# Comparing minibinder variants against the tubulin beta chain

The target is a sequence from the tubulin beta chain: MREIVHLQAGQCGNQIGAKFWEVISDEHGIDPTGTYNGDSDLQLDRISVYYNEATGGKYVPRAVLVDLEPGTMDSVRSGPFGQIFRPDNFVFGQSGAGNNWAKGHYTEGAELVDSVLDVVRKEAESCDCLQGFQLTHSLGGGTGSGMGTLLISKIREEYPDRIMNTFSVVPSPKVTYPLGF

The starting binder is: PPDDFDMAWIFETDKQKIIIPIRVKKSEVSEEFIKLGDGPLSPEVSKKIIKIIEEIQDKFLAQ

The predicted pose of the binder on its target:
């Protein structure tokens, strides 16, 4: 099975990401403690795409959770599946980006990006056959957009032959998507 | 309608870009998201987005 490393960045990215893991864990028969309680070989075959098997037969999301402030991380930890995530994979700053794209991309985000990439490398190195990466974020704000685009650029430099799939939310699609029929 | 708010979900790979327009009520998203493009989304909007992610991932990652 080809593995995916998931990243979620900023407030919207982490809300969407947390919900993604709730839904996919339920579909694969994985409870909030990381225990597989299903009875399907199909569920087991797909678990390795998104989860690492840890000590004691626990399944841990291959997820990196990113923000420039701790509040979003606290919200994810207190959520229904908040305890399933690897604690070392929460990578966050203290100052925030203040909804400033340049702070997320050039200053505060740039100071944190190497720490994020260290976690990403550890996850990628644990893969048998890494397929690629996926990112959930918004195109607005500071961390999701600013730091999110920095992460995409850095990962593409380091893993140019791997898939990079992004899932973005954006306000006002009329401004950003002219349909050409 | 003045109560409607247009947003989009964008899925992007190296080969393609899929844009899914989503119309919501302003009450279903935060003022921060409307004004700055980042901020809390309602559970209903989040759930719509996750269903779309699942459908896309099944098609693109099952290869």

All structures and outcomes here are computed predictions, untested by experiment.

## Trial 1: W9L

In predicted binding, W9L makes the binder far superior to the starting design. On the binder's first strand, Trp9 lies against target Ile16, Phe167, Ser168 and Val169, while leucine keeps only Phe167. Since contacts are lost, the likely explanation is that the bulky indole crowds this site. This variant becomes the parent, the design that later replacements are made on and compared with.

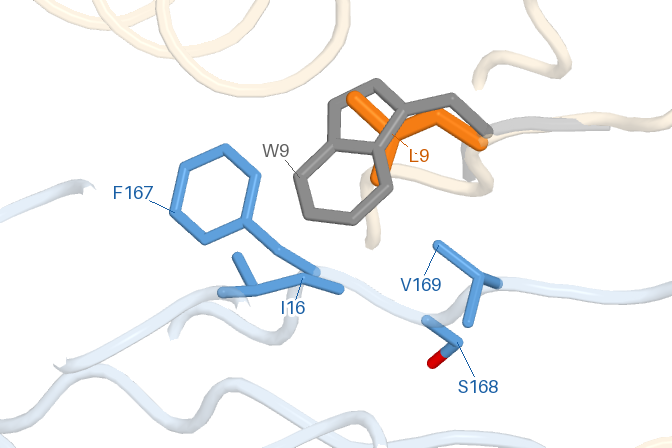
W9L, with the old side chain gray, the new one orange, and target Ile16, Phe167, Ser168 and Val169 blue. Only one of the repeated predictions is pictured each time, with dashes for its possible hydrogen bonds; the description keeps to bonds found in a majority of the models.

## Trial 2: D6V

In the D6V variant, the binder's modelled hold on the target is essentially unchanged. The strand's backbone hydrogen bond from Asp6 to target Ser172 gives way to glancing contacts, suggesting that this bond is dispensable. The parent stays.

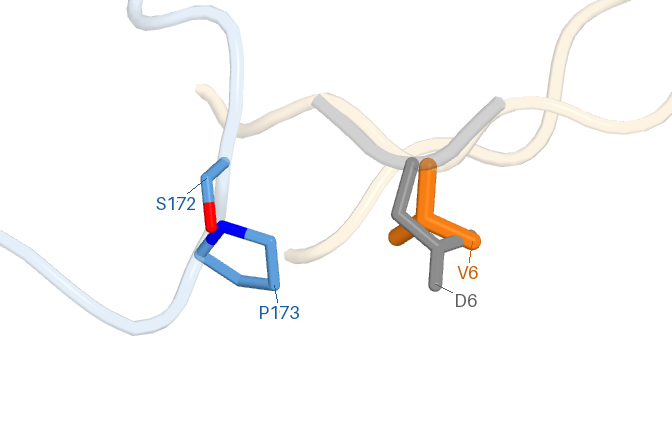
D6V beside target Ser172 and Pro173.

## Trial 3: G39F+I50F

With G39F+I50F, predicted binding worsens sharply. Binder Phe39, like the glycine before it, only grazes the target. In the binder's second helix, Phe50 keeps isoleucine's contacts with target Lys19, Phe20 and Val23 but loses Ile16, and some strand contacts disappear too. Either ring could be too bulky, and neither is kept.

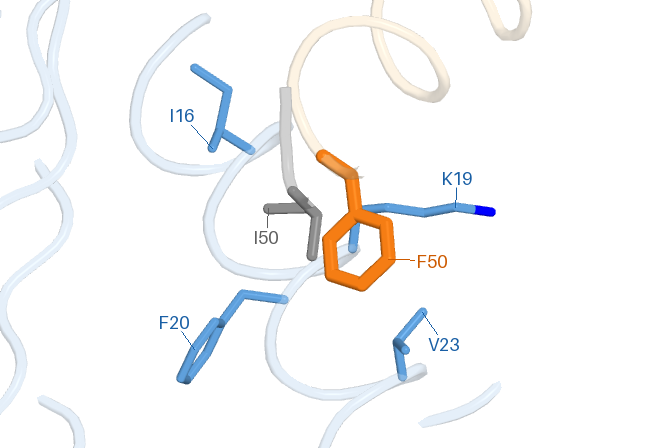
I50F among target Ile16, Lys19, Phe20 and Val23.

## Trial 4: L61T

The L61T variant, set against the parent, is predicted to be an equivalent binder. Near the binder's end, Leu61 only brushes target Gln131 and Asn165, and threonine makes no lasting contact. There seems little to lose in this parent, which is retained.

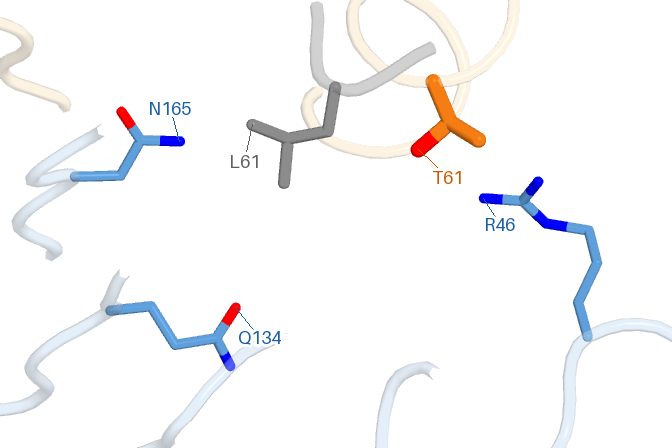
L61T with target Arg46, Gln134 and Asn165.

## Trial 5: G37Y

In the G37Y variant, the computed interaction is greatly weakened. Gly37, in the binder's loop between helices, hydrogen-bonds through its backbone to target Ser138 and Gly140. Tyrosine gives up both bonds to rest against target Val170 and Pro171. Having no side chain probably lets glycine bring the backbone close, and it stays.

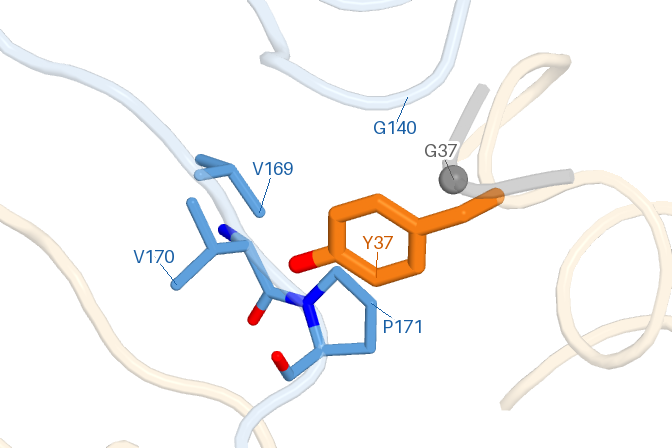
G37Y near target Gly140, Val169, Val170 and Pro171.

## Trial 6: I10E+F11H

In terms of binding, I10E+F11H is expected to leave the design inferior to the parent. Binder Glu10 keeps the backbone bond to target Ser168 but loses isoleucine's contact with Val170. Binder His11 still meets target Phe167 and now hydrogen-bonds to Asn165. This stretch of strand seems to prefer nonpolar side chains, though the two effects cannot be separated. Both replacements are dropped.

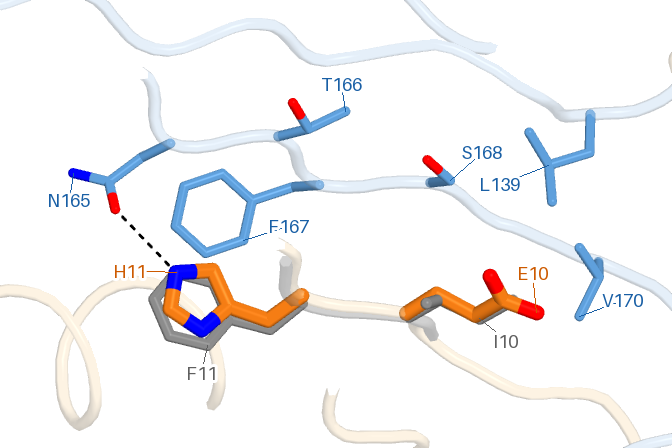
I10E+F11H along target Asn165, Phe167, Ser168 and Val170.

## Trial 7: I34P

In the I34P variant, the binder's predicted hold is much weaker. Both side chains merely skim target Pro171, although binder Asp38 stops nestling against target Ser138. Proline lacks a backbone amide hydrogen and may distort the binder's first helix and the loop after it. The parent keeps isoleucine.

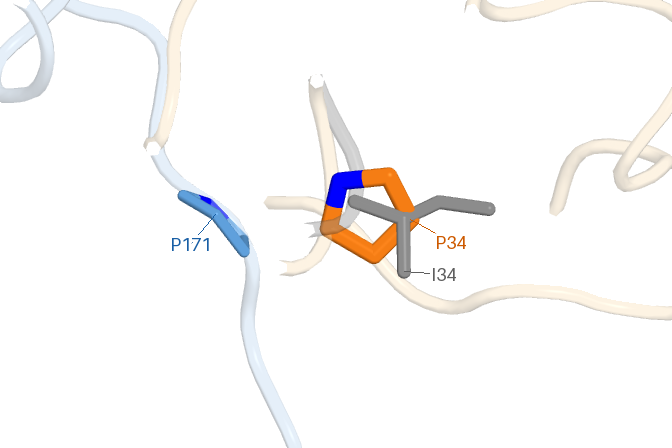
I34P next to target Pro171.

## Trial 8: T13N+Q57M

With T13N+Q57M, modelled binding improves. Where binder Thr13 hardly reaches the target, asparagine contacts target Ile163 and hydrogen-bonds to Asn165. In the second helix, Gln57's hydrogen bonds to target Tyr50 and Gln134 are exchanged for methionine's contacts with Ile4, Asn165 and Phe167, a largely nonpolar patch. Either change may outweigh the lost salt bridge between binder Asp14 and target Arg156. This is the new parent.

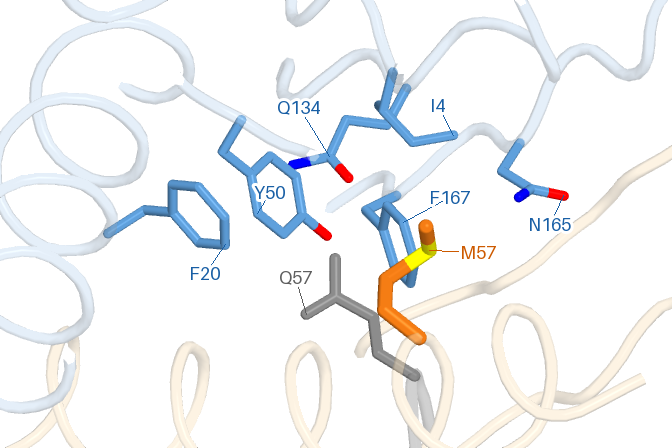
Q57M among target Ile4, Tyr50, Gln134, Asn165 and Phe167.

## Trial 9: D38P+K47R

Set against the parent, D38P+K47R is predicted to be a weaker binder. Proline forfeits binder Asp38's hydrogen bonds to target Cys12 and Ser138, and the loop's backbone bond to target Gly140 also goes. Binder Arg47 brings positive charge close to target Lys19, which lysine only grazes. Loop distortion, repulsion or both could be responsible, and the pair is discarded.

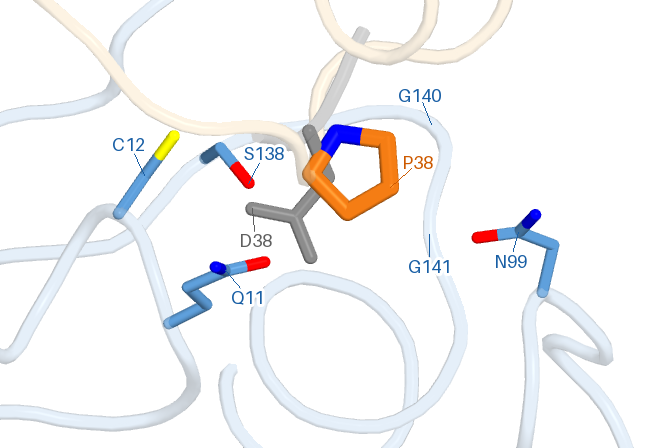
D38P with target Cys12, Ser138, Gly140 and Gly141.

## Trial 10: G39L+P43W

In the G39L+P43W variant, the predicted interaction is severely weakened. Binder Trp43 reaches target Lys19 and Glu22, where proline makes little contact, but binder Leu39 adds no firm contact and Gly37 loses its bond to target Gly140. Both variants that replace Gly39 fare badly, hinting that the loop needs its flexibility, though neither isolates it. The parent stands.

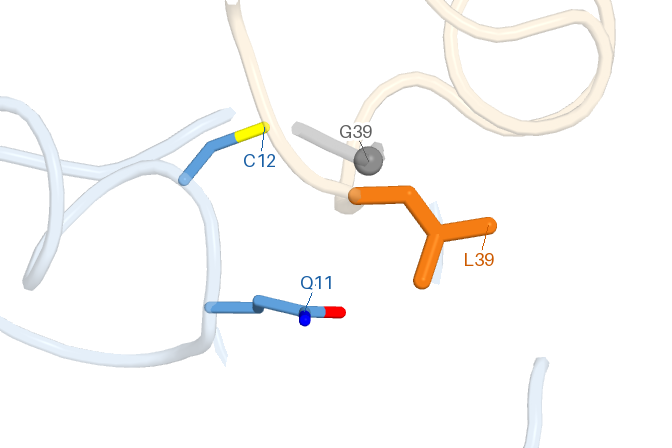
G39L beside target Gln11 and Cys12.

## Trial 11: E54V

For computed binding, E54V leaves the design on par with the parent. In the second helix, Glu54 touches target Ile24 and sits near the like-charged Glu27, while valine leans on target Phe20 instead. Removing the possible repulsion brings no evident net gain, so glutamate remains.

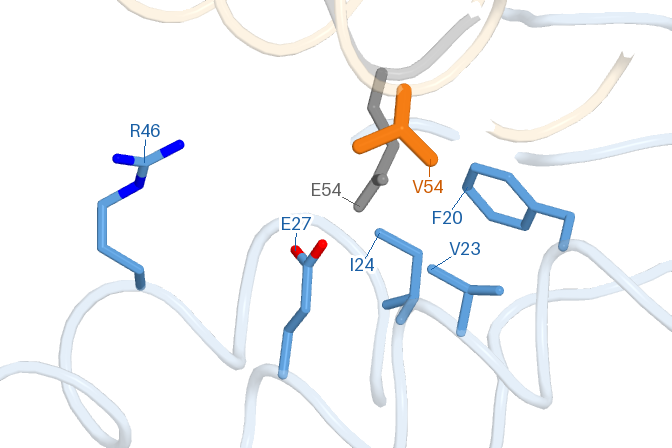
E54V near target Phe20, Val23, Ile24 and Glu27.

## Trial 12: E12Q

In the E12Q variant, the binder's expected hold is about the same. Both strand residues hydrogen-bond to target Thr166 through their backbone, which probably explains why the charge matters little. The replacement is not carried forward.

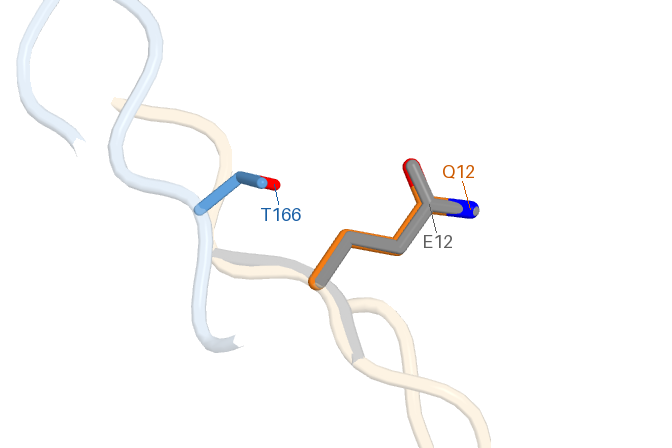
E12Q alongside target Thr166.

## Trial 13: P1G+I50A

With P1G+I50A, predicted binding improves. The binder's first residue has no stable target contact in either form. Binder Ala50 keeps target Lys19 and Phe20 while releasing Ile16 and Val23, and binder Lys47 and Ile49 now reach target Lys19 and Val169, respectively. A smaller side chain may let the helix settle better, although P1G could contribute. The pair joins the parent.

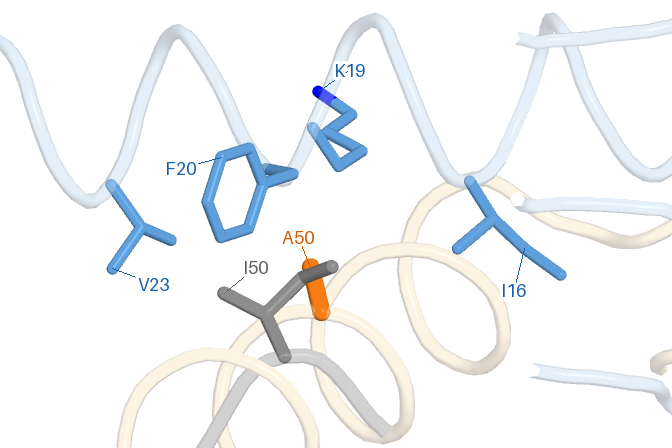
I50A facing target Ile16, Lys19, Phe20 and Val23.

## Trial 14: S46L+F60I

The S46L+F60I variant is modelled as binding about as well as the parent. In the second helix, Leu46 adds target Ile16 to serine's contacts with Gln15 and Lys19. Further along, Ile60 largely loses phenylalanine's contacts with target Gln131, Ile163 and Asn165. The effects may cancel or both be small, and neither replacement is adopted.

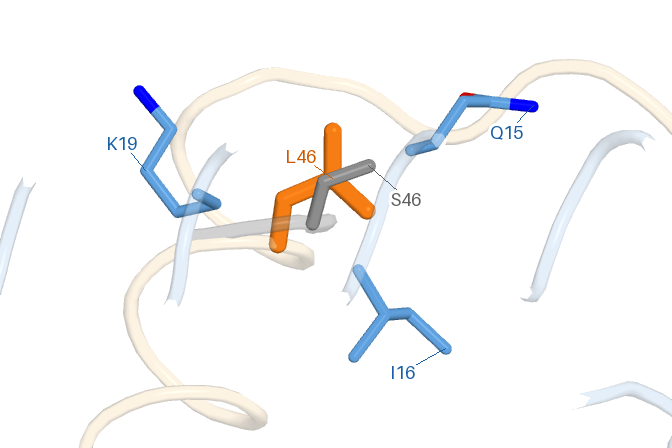
S46L with target Gln15, Ile16 and Lys19.

## Trial 15: L41S+L61D

In the L41S+L61D variant, the computed interaction is weakened. Binder Ser41 keeps the loop's backbone bond to target Gln15 but loses leucine's contacts with Cys12 and Ile16. In this parent, Leu61 lies against target Ile4, Arg46, Val49 and Tyr50, and aspartate trades that for a hydrogen bond to Gln131. Lost nonpolar contact at either site is a plausible cause, and both leucines stay.

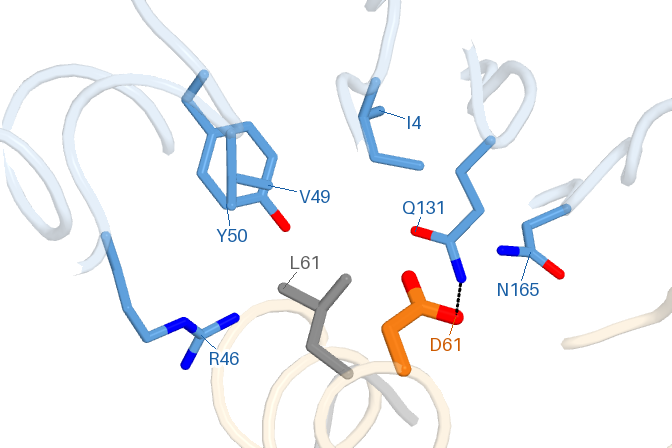
L61D among target Ile4, Arg46, Val49, Tyr50 and Gln131.

## Trial 16: D38H

In predicted binding, D38H puts the design level with the parent. Histidine loses the loop aspartate's hydrogen bond to target Ser138 but still rests against Gly140 and Gly141, so that bond appears nonessential. The parent is unchanged.

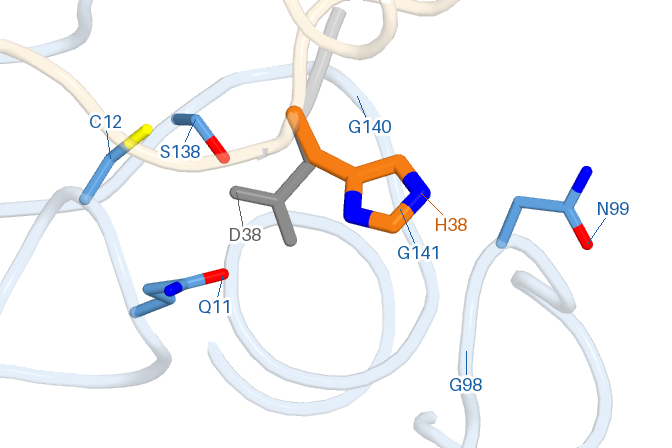
D38H near target Ser138, Gly140 and Gly141.

## Trial 17: N13H+I53Y

In the N13H+I53Y variant, the binder's modelled hold is weaker. Binder His13 preserves the hydrogen bond to target Asn165 and touches Ile163. Binder Tyr53 keeps isoleucine's contacts with target Phe20 and Phe167 and adds hydrogen bonds to His6 and Gln134. However, binder Glu12 loses a bond to target Thr166, and binder Met57 leaves target Ile4. The larger side chains may displace their neighbours, and neither is kept.

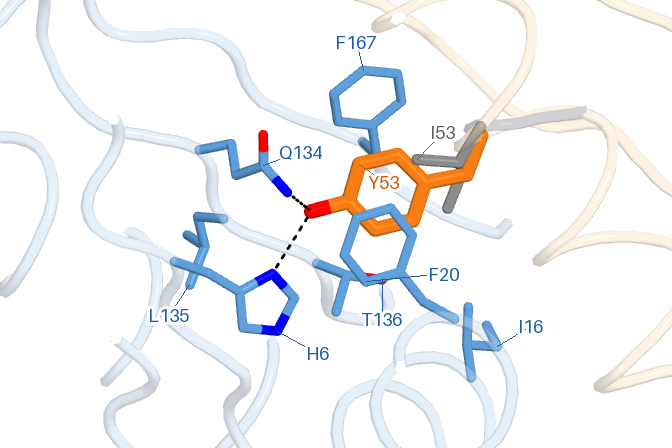
I53Y among target His6, Phe20, Gln134, Thr136 and Phe167.

## The top-ranked design

The best variant comes from trial 13, carries P1G+W9L+T13N+I50A+Q57M, and is predicted to bind far better than the start, with a confidently modelled interface.

Its sequence is: GPDDFDMALIFENDKQKIIIPIRVKKSEVSEEFIKLGDGPLSPEVSKKIAKIIEEIMDKFLAQ

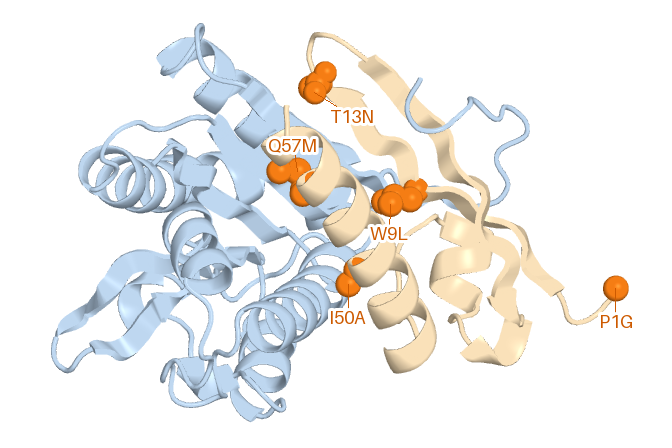
The final complex, with the target pale blue, the binder pale orange and side chains that differ from the start as orange spheres.

## What this target wants

The predictions favor a binder strand whose backbone at positions 6, 8, 10 and 12 pairs with target Ser172, Val170, Ser168 and Thr166. Leucine clearly beats tryptophan at 9, and nonpolar Ile10 and Phe11 together outperform a polar pair.

In the binder's loop, they favor Gly37 and probably Gly39, with Leu41 against target Cys12 and Ile16. In the second helix, the best combination is a small Ala50 with nonpolar Ile53, Met57 and Leu61, covering target Phe20, Phe167 and Ile4, while strand residue Asn13 hydrogen-bonds to target Asn165. Apart from Gly37, these preferences rest on paired replacements.

Binder positions 6, 12, 38 and 54 each tolerate the single replacement tried. The models argue against bulk at the loop glycines, proline in the first helix, and judging a side chain by its added contacts alone.